# Mutating a nanobody against a fungal nucleotide hydrolase

The target is an oxidized purine nucleoside triphosphate hydrolase from the fungal family Kickxellaceae, and the sequence used may be a single domain of it.

Target sequence: MAPLYTIIFPFEGDKDVSRVLLGLKKRGMGDGLWNGFGGKVEAGETIAACAHRELEEECGLQASRLEYVGVLYIASSSGIEYTIFVYTARGLTGELCESDEMRPQWFGVDELPYELTHTEAKLWWPTMLSGATFTARFVFDSDDLVEHCIEHASQSQLEQLQLKIVEDHNSRQTIS

Starting nanobody: EVQLVESGGGLVQAGGSLRLSCVASGISISGLALAWYRQPPGNERDWVATIAKSGIYYADSVKGRFTVSRDNAKNTLYLQMNSLEPEDTATYYCWDYKRKIWGQGTLVTVSS

Modelled complex:
Amino acid sequence: MAPLYTIIFPFEGDKDVSRVLLGLKKRGMGDGLWNGFGGKVEAGETIAACAHRELEEECGLQASRLEYVGVLYIASSSGIEYTIFVYTARGLTGELCESDEMRPQWFGVDELPYELTHTEAKLWWPTMLSGATFTARFVFDSDDLVEHCIEHASQSQLEQLQLKIVEDHNSRQTIS
Amino acid sequence: EVQLVESGGGLVQAGGSLRLSCVASGISISGLALAWYRQPPGNERDWVATIAKSGIYYADSVKGRFTVSRDNAKNTLYLQMNSLEPEDTATYYCWDYKRKIWGQGTLVTVSS
């Protein structure tokens, strides 16, 4: 059973993204790397609720425009290890602050710290930054990326996919 | 072949100082993103400090006490550790972000 995660990228700029808020992960998986804000979806929590909660917990912000833009499958030879729902955030309110988990910082879109990110970031962040809606699959052998695919998906396709993934995940957690 | 070799570890009393070195061979460290991680006995490897073009960053537990730097002429990454505490006891590793290679580690033991 693959855990479900959210990841949220706060944006500045309207049509063309000018800056992106990233967090330097201070502990746990991915420490020492910059990423968007997010975490594991909790029992009884909607995907969107998780995205709102994680954004606030990790950097103190709320967003009036939280947009679901993609699905990531992180996989190995054994199948899907993680499923991640990608959100972008605008209309930011609250007081930006460092948490125990993340040290936030704004980056210009042309100055993103790809050298200090997960391997696949440079493959899919440009798609997200272009305003596309998408699915992506990244297959790893240990720490080595061995295969990837990024495909356009309509908003309708993404919404139906999320419902199916959540439904399948919840039914696998049902004790028979 | 690219190699990272740490040295400078040892036994030091609490409050003391130690400087670790990571000598690179087979690559130039100039401009590279490099980091120090540490593995306390019986625990997972934890991030300590990073030096990169985008900036220099420290974990909360070492901020103000540890300083990461590099000497391009000696192709060496350093970690200056001051005000050492028993909780700093660990094997310290250097890490190359681009090539995803670790050094073999140098043990630091801080006694009370």
């Amino acid at each position: 059973m693959a855990p479900l995660y959210t990841i949220i990228f706060p944006f500045e700029g309207d049509k063309d993204v000018s800056r992106v808020l990233l967090g330097l992960k201070k502990r746990g998986m991915g420490d020492g790397l910059w990423n968007g804000f997010g975490g594991k979806v909790e029992a009884g929590e909607t995907i969107a609720a998780c995205a709102h909660r994680e954004l606030e917990e990790e950097c103190g912000l709320q967003a009036s425009r939280l947009e679901y833009v993609g699905v990531l499958y992180i996989a190995s030879s054994s199948g899907i290890e993680y499923t991640i729902f990608v959100y972008t955030a605008r209309g930011l309110t609250g007081e930006l602050c460092e948490s125990d988990e993340m040290r936030p910082q704004w980056f210009g879109v042309d100055e993103l710290p790809y050298e200090l990110t997960h391997t696949e970031a440079k493959l899919w962040w440009p798609t997200m930054l272009s305003g596309a809606t998408f699915t992506a699959r990244f297959v790893f052998d240990s720490d080595d990326l061995v295969e990837h695919c990024i495909e356009h998906a309509s908003q309708s396709q993404l919404e139906q996919l999320q419902l199916k993934i959540v439904e399948d995940h919840n039914s696998r957690q049902t004790i028979s | 072949e690219v190699q990272l070799v740490e040295s400078g570890g040892g036994l030091v009393q609490a409050g003391g100082s130690l400087r670790l070195s990571c000598v690179a061979s087979g690559i130039s460290i100039s401009g590279l993103a490099l980091a120090w991680y540490r593995q306390p006995p019986g625990n997972e490897r934890d991030w300590v400090a990073t030096i990169a073009k985008s900036g220099i960053y420290y974990a909360d537990s070492v901020k103000g006490r540890f300083t990461v730097s590099r000497d391009n002429a000696k192709n060496t990454l350093y970690l200056q550790m001051n005000s050492l505490e028993p909780e700093d006891t660990a094997t310290y590793y250097c890490w190359d972000y681009k090539r995803k290679i670790w050094g073999q580690g140098t043990l630091v033991t801080v006694s009370s």

The site combines strand residues, including L24, G32, L33, W34 and R103, with loop residues, including K26, D31, E115, L116, T117 and T119. Both chains are numbered sequentially, without an antibody numbering scheme.

All structures and changes in binding described here are computed predictions, not experimental observations. A script chooses the mutations, which are always in the binder. Each mutant is compared with the parent, the best design so far.

## 1. Y to L at position 58

In CDR2, the binder's Y58 hydrogen-bonds through its backbone to the target's R103. Changing it to L is predicted to be harmless, with no clear gain, so the parent stays. The bond persists, suggesting that the aromatic ring contributes little.

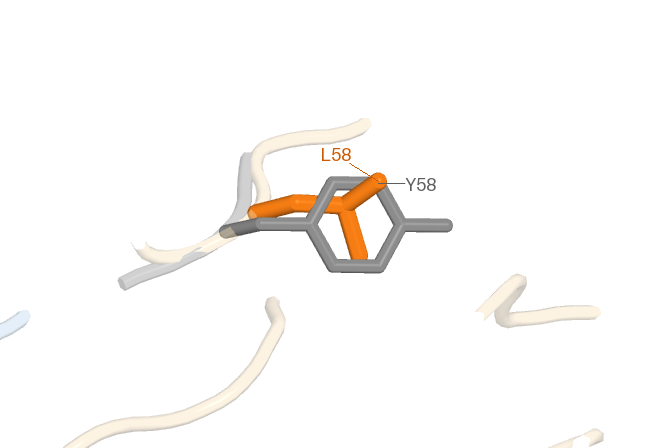
Y to L at position 58, with the old side chain gray and the new one orange; target residues, blue elsewhere, are too distant to appear. Each close-up shows one of several predicted models, with close polar atoms joined by dashes; some don't hold up in repeat predictions, and the text doesn't count them.

## 2. Y to K at position 97

The binder's Y97, in CDR3, lies against the target's L33 and L116 and hydrogen-bonds to the backbone of G32. Lysine here is predicted to be helpful, and this mutant becomes the parent.

K97 keeps both leucine contacts, adds the target's E115 and bonds to the backbone of T117 instead of G32, while the binder's A33 loses touch with E115. Lysine probably suits this spot because its carbon chain can rest on leucines while its positive tip reaches a backbone carbonyl near an acidic residue.

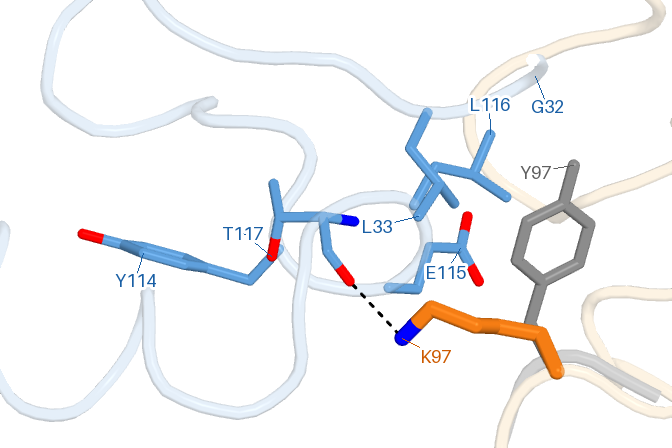
Y to K at position 97, beside target G32, L33, E115, L116 and T117.

## 3. Y to D at position 58

The parent's Y58, whose backbone bonds to the target's R103, now becomes D. The mutation is predicted to be helpful and is carried forward with K97. The same bond remains and no salt bridge appears, so the contacts do not explain the gain. Longer-range attraction between aspartate and arginine is a plausible cause.

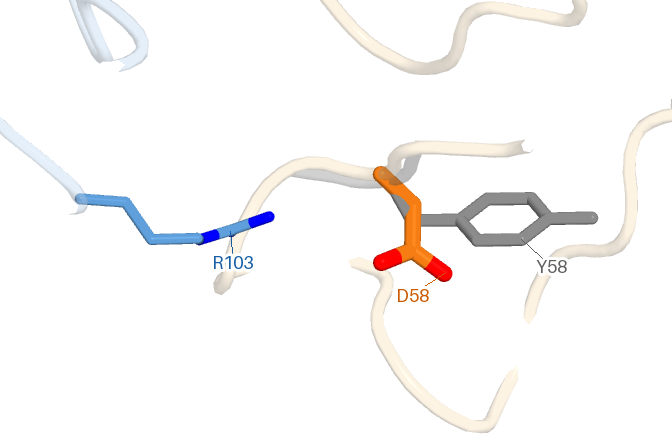
Y to D at position 58, beside target R103.

## 4. S to D at position 54

The backbone of the binder's S54, in CDR2, hydrogen-bonds to the target's E115. Substituting D is predicted to be harmful, and the parent is kept. The bond disappears and the new carboxylate sits close to that of E115, so repulsion probably contributes.

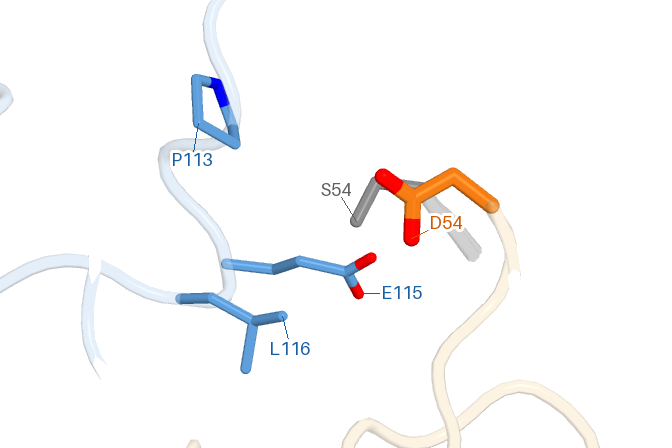
S to D at position 54, beside target P113, E115 and L116.

## 5. G to D at position 31 and Y to W at position 57

The binder's G31, in CDR1, only grazes the target's E115, whereas Y57, in CDR2, rests on L24, W34 and L116. Together the mutations are predicted to be very harmful, and neither is kept.

The new aspartate still only grazes E115. W57 retains the target's W34 and L116 but loses L24, and the binder's A52 gains contact with E115. A poorly fitting larger ring or the added negative charge could be responsible; this mutant cannot separate them.

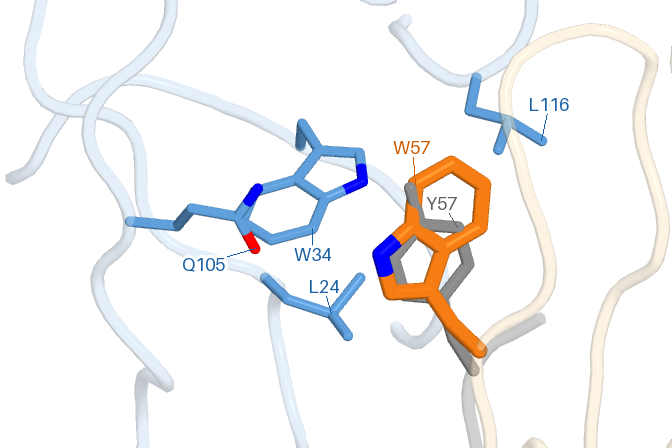
Y to W at position 57, beside target L24, W34 and L116.

## 6. Y to T at position 57

This mutation alters only the binder's Y57, which spans the target's L24, W34 and L116. It is predicted to be very harmful and is dropped. T57 reaches L24 alone, and the target's E115 loses contact with the binder's K97 while gaining it with A52. Threonine is probably too short to cover this hydrophobic patch.

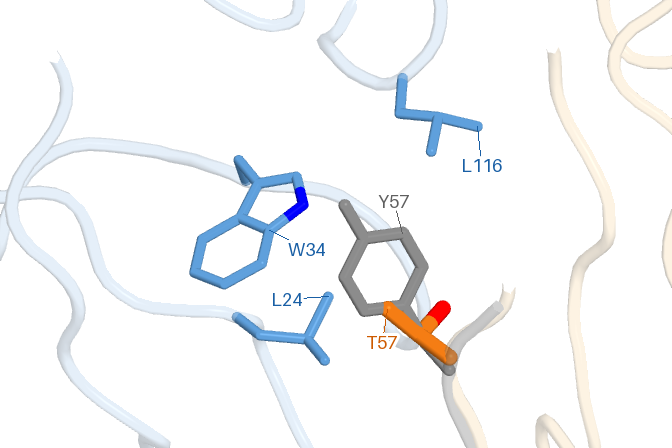
Y to T at position 57, beside target L24, W34 and L116.

## 7. K to E at position 53

The binder's K53, in CDR2, makes a backbone hydrogen bond to the target's E115. Reversing its charge is predicted to be harmless, though not an improvement, and the parent stands. E53 keeps the bond, and the binder's A52 now touches E115. The side chain presumably points away from that glutamate, leaving its charge unimportant.

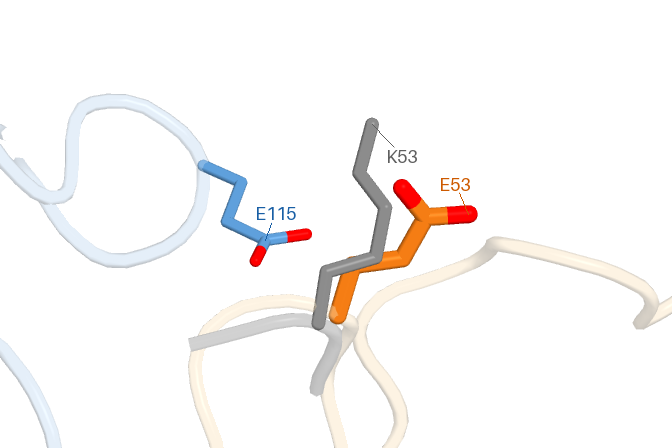
K to E at position 53, beside target E115.

## 8. A to F at position 52 and A to W at position 59

Both alanines belong to CDR2: A52 sits against the target's L116, and A59 just brushes R103. The pair of mutations is predicted to be very harmful and is discarded. The model cannot place this mutant reliably, so its contacts are unknown. Crowding by either large ring, or both, is a reasonable guess.

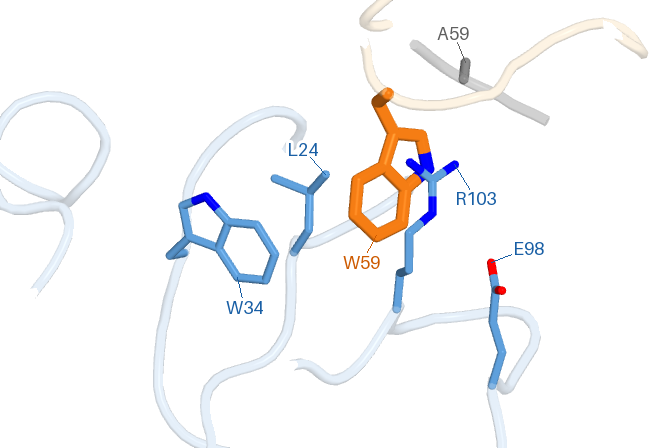
A to W at position 59, overlaid on the parent's pose near target L24, W34, E98 and R103.

## 9. S to Y at position 54

The binder's S54, with its backbone bond to the target's E115, is replaced by an aromatic residue. The change is predicted to be very harmful, so serine stays.

Y54 rests on the target's P113 and L116, but the binder's A52 and Y57 both lose L116, and positions 53 and 54 lose their bonds to E115. The binder's A33 gains contact with E115, and K100 forms a salt bridge with the target's D144, evidently without compensating. The ring seems to displace its neighbours in CDR2.

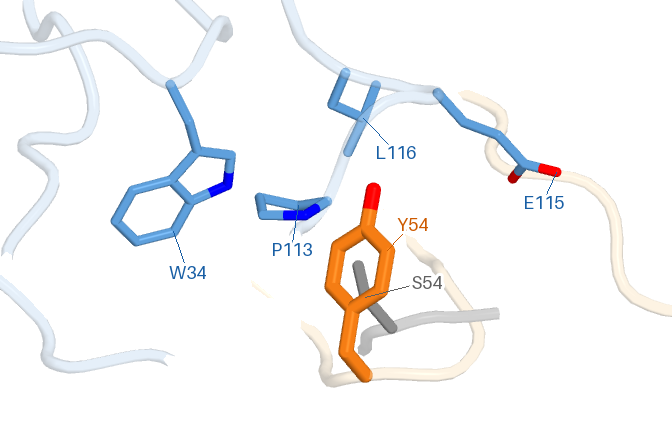
S to Y at position 54, beside target W34, P113, E115 and L116.

## 10. K to G at position 98

The binder's K98, in CDR3, has no lasting contact with the target. Removing its side chain is predicted to be harmless, leaving the ranking about level and the parent unchanged. G98 makes no steady contact either, as expected of a position outside the interface.

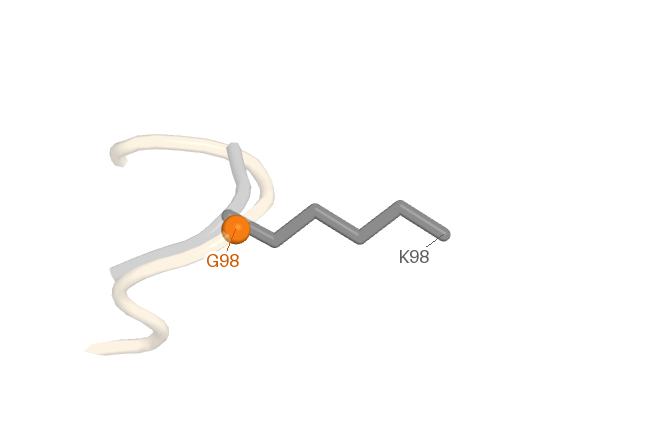
K to G at position 98, with no target residue near enough to draw.

## 11. D to I at position 58

The parent's D58 bonds through its backbone to the target's R103. Isoleucine in its place is predicted to be very harmful and is not kept. The bond survives, so the contacts again offer no explanation. Losing the negative charge may matter, and isoleucine's branching next to the backbone could impose a cost that leucine did not.

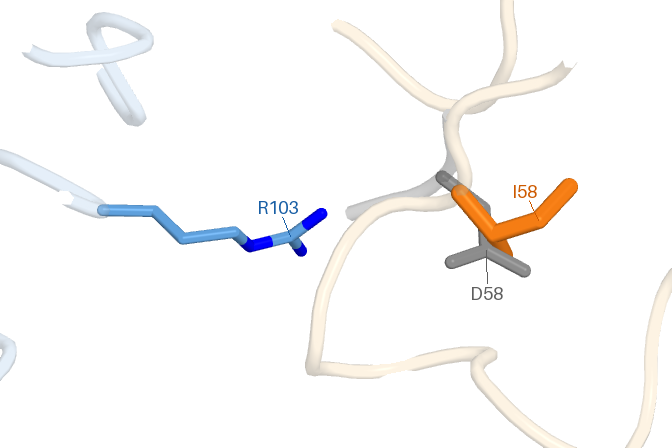
D to I at position 58, beside target R103.

## 12. T to S at position 50 and K to H at position 100

The binder's T50, in CDR2, touches the target's L116. K100, in CDR3, hydrogen-bonds to the target's T119 and to the backbone of D143, against which it also rests. The combination is predicted to be helpful, giving a new parent.

S50 only skims the target's G32 and L116. H100 keeps the T119 bond and the packing against D143, though not the backbone bond. The binder's A33 and A52 both gain contact with E115. Shorter side chains may let the binder settle closer to that loop, but neither mutation can be credited alone.

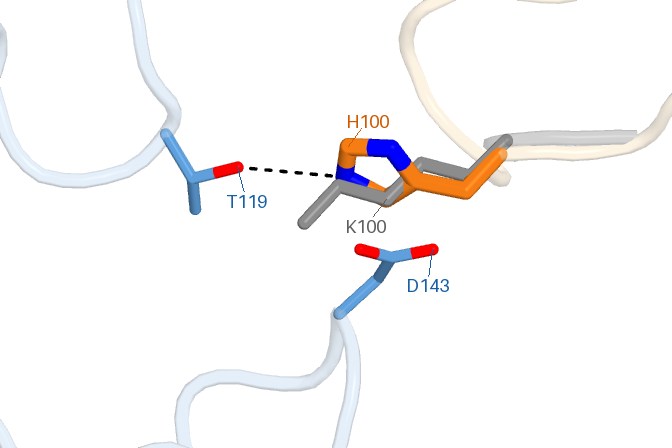
K to H at position 100, beside target T119 and D143.

## 13. A to M at position 52

In this parent, the binder's A52 fits against the target's E115 and L116. Methionine is predicted to be very harmful and is dropped. M52 additionally reaches P113, but the binder's S54 loses its backbone and side-chain bonds to E115, and Y57 loses L116. The longer side chain probably wedges the surfaces apart.

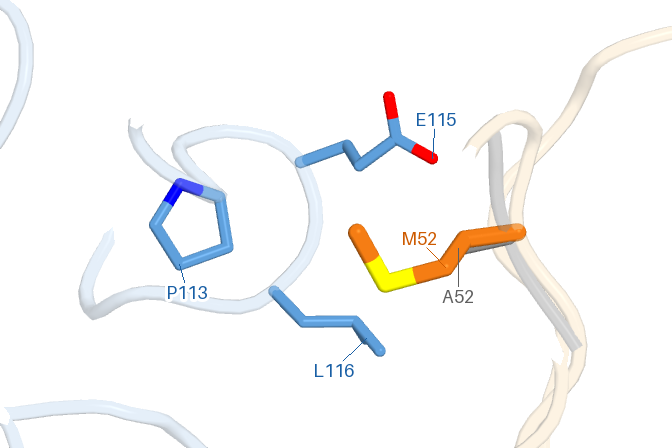
A to M at position 52, beside target P113, E115 and L116.

## 14. A to I at position 52

The same alanine, lying against the target's E115 and L116, becomes I. This is predicted to be harmful, and the parent remains. I52 keeps both contacts, yet the binder's S54 loses its bonds to E115 and A33 loses contact with L116. As with methionine, extra bulk seems to cost the neighbours their contacts.

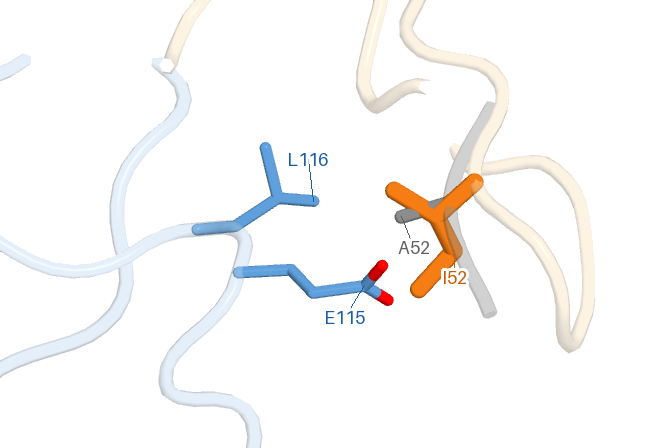
A to I at position 52, beside target E115 and L116.

## 15. H to N at position 100

The binder's H100 hydrogen-bonds to the target's T119 and leans on D143. Asparagine is predicted to be harmless but brings no clear gain, so histidine stays. N100 bonds to D143 instead, suggesting that one polar contact can replace another here.

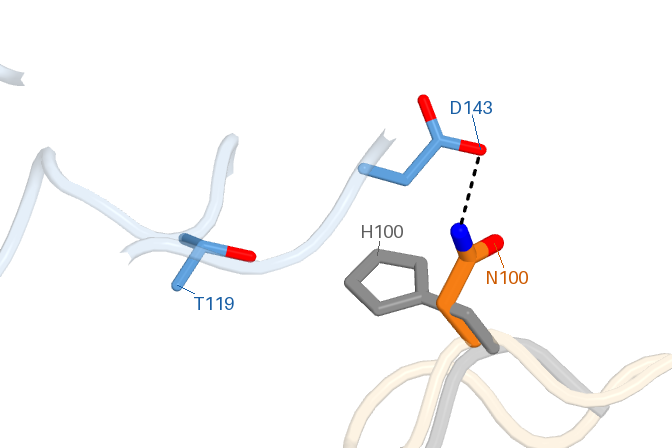
H to N at position 100, beside target T119 and D143.

## 16. S to D at position 50

The binder's S50 makes only glancing contact with the target's G32 and L116. Introducing D is predicted to be very harmful, and the mutant is set aside.

D50 bonds to the target's W34 and presses on L116, but the whole binder shifts. Its framework residues Y37 and W47 lose their hydrogen bonds to the target's D31, while W47 gains contact with R103 and K97 with G32. Accommodating a charge beside the hydrophobic patch probably forces this less favorable pose.

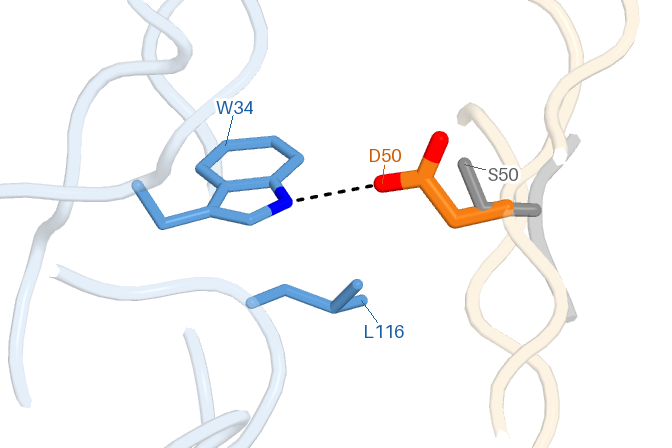
S to D at position 50, beside target W34 and L116, with the parent overlaid on the new pose.

## 17. K to T at position 97 and H to L at position 100

The binder's K97 touches the target's L33 and E115 and bonds to the backbone of T117; H100 bonds to T119 and touches D143. Changing both is predicted to be harmful, and neither mutation is kept.

T97 makes only a bond to the backbone of E115, and L100 retains D143 but cannot bond to T119. The binder's W95 also loses the target's L33. Reduced reach at 97, lost polarity at 100, or both could be responsible.

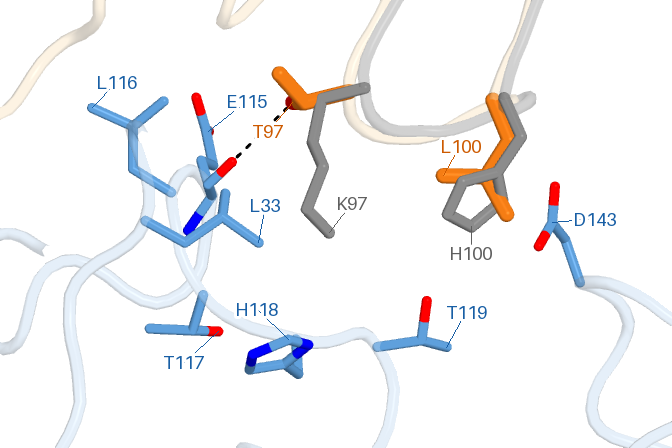
K to T at position 97 and H to L at position 100, near target L33, E115, T117, T119 and D143.

## 18. S to Y at position 54

This mutation recurs in a parent that now carries S50 and H100, where S54 bonds to the target's E115 through both backbone and side chain. It is predicted to be harmful, and the parent stays. Y54 loses both bonds and merely brushes the target's L112 and E115. Tyrosine appears too large to hold serine's bonding geometry.

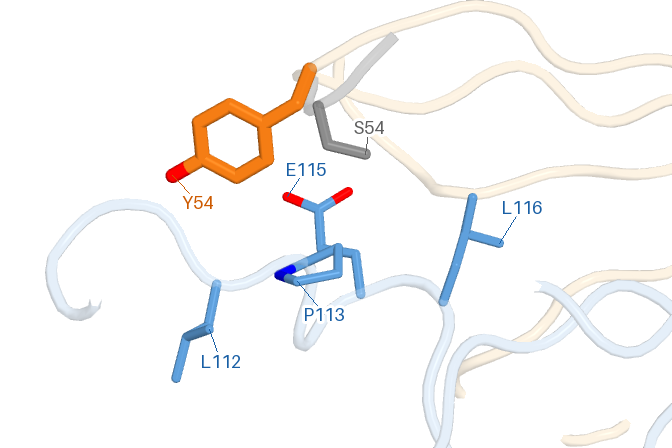
S to Y at position 54, beside target L112, P113, E115 and L116.

## The best design and what the target favors

The best design is mutant 12, which carries T to S at position 50, Y to D at position 58, Y to K at position 97 and K to H at position 100. It is predicted to bind far better than the starting nanobody, and its interface is modelled with confidence.

Final sequence: EVQLVESGGGLVQAGGSLRLSCVASGISISGLALAWYRQPPGNERDWVASIAKSGIYDADSVKGRFTVSRDNAKNTLYLQMNSLEPEDTATYYCWDKKRHIWGQGTLVTVSS

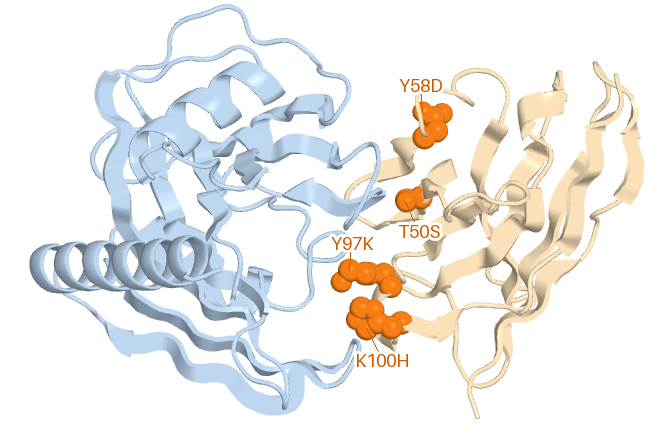
The final complex, with the target pale blue, the binder pale orange and side chains that differ from the start as orange spheres.

The predictions favor covering the target's L24, W34 and L116 with tyrosine at binder position 57. Beside the target's E115 and L116, they favor small residues: alanine at 52 and a hydrogen-bonding serine at 54. Position 50 accommodates serine or threonine.

In CDR3, the favored residues are lysine at 97, reaching from the target's L33 to T117, and a polar side chain at 100, facing T119 and D143. Aspartate is preferred at 58, near the target's R103. The framework supplies further contacts, untested by mutation: Y37 and W47 bond to the target's D31, and D60 forms salt bridges with K26 and R103.

Binder positions 53 and 98 tolerate the changes tried. The predictions argue against bulk at 52 or 54, negative charge at 50 or 54, a short side chain at 57 and isoleucine at 58. Above all, they disfavor gaining a contact at the cost of the binder's existing hold on the target's E115, L116 and D31.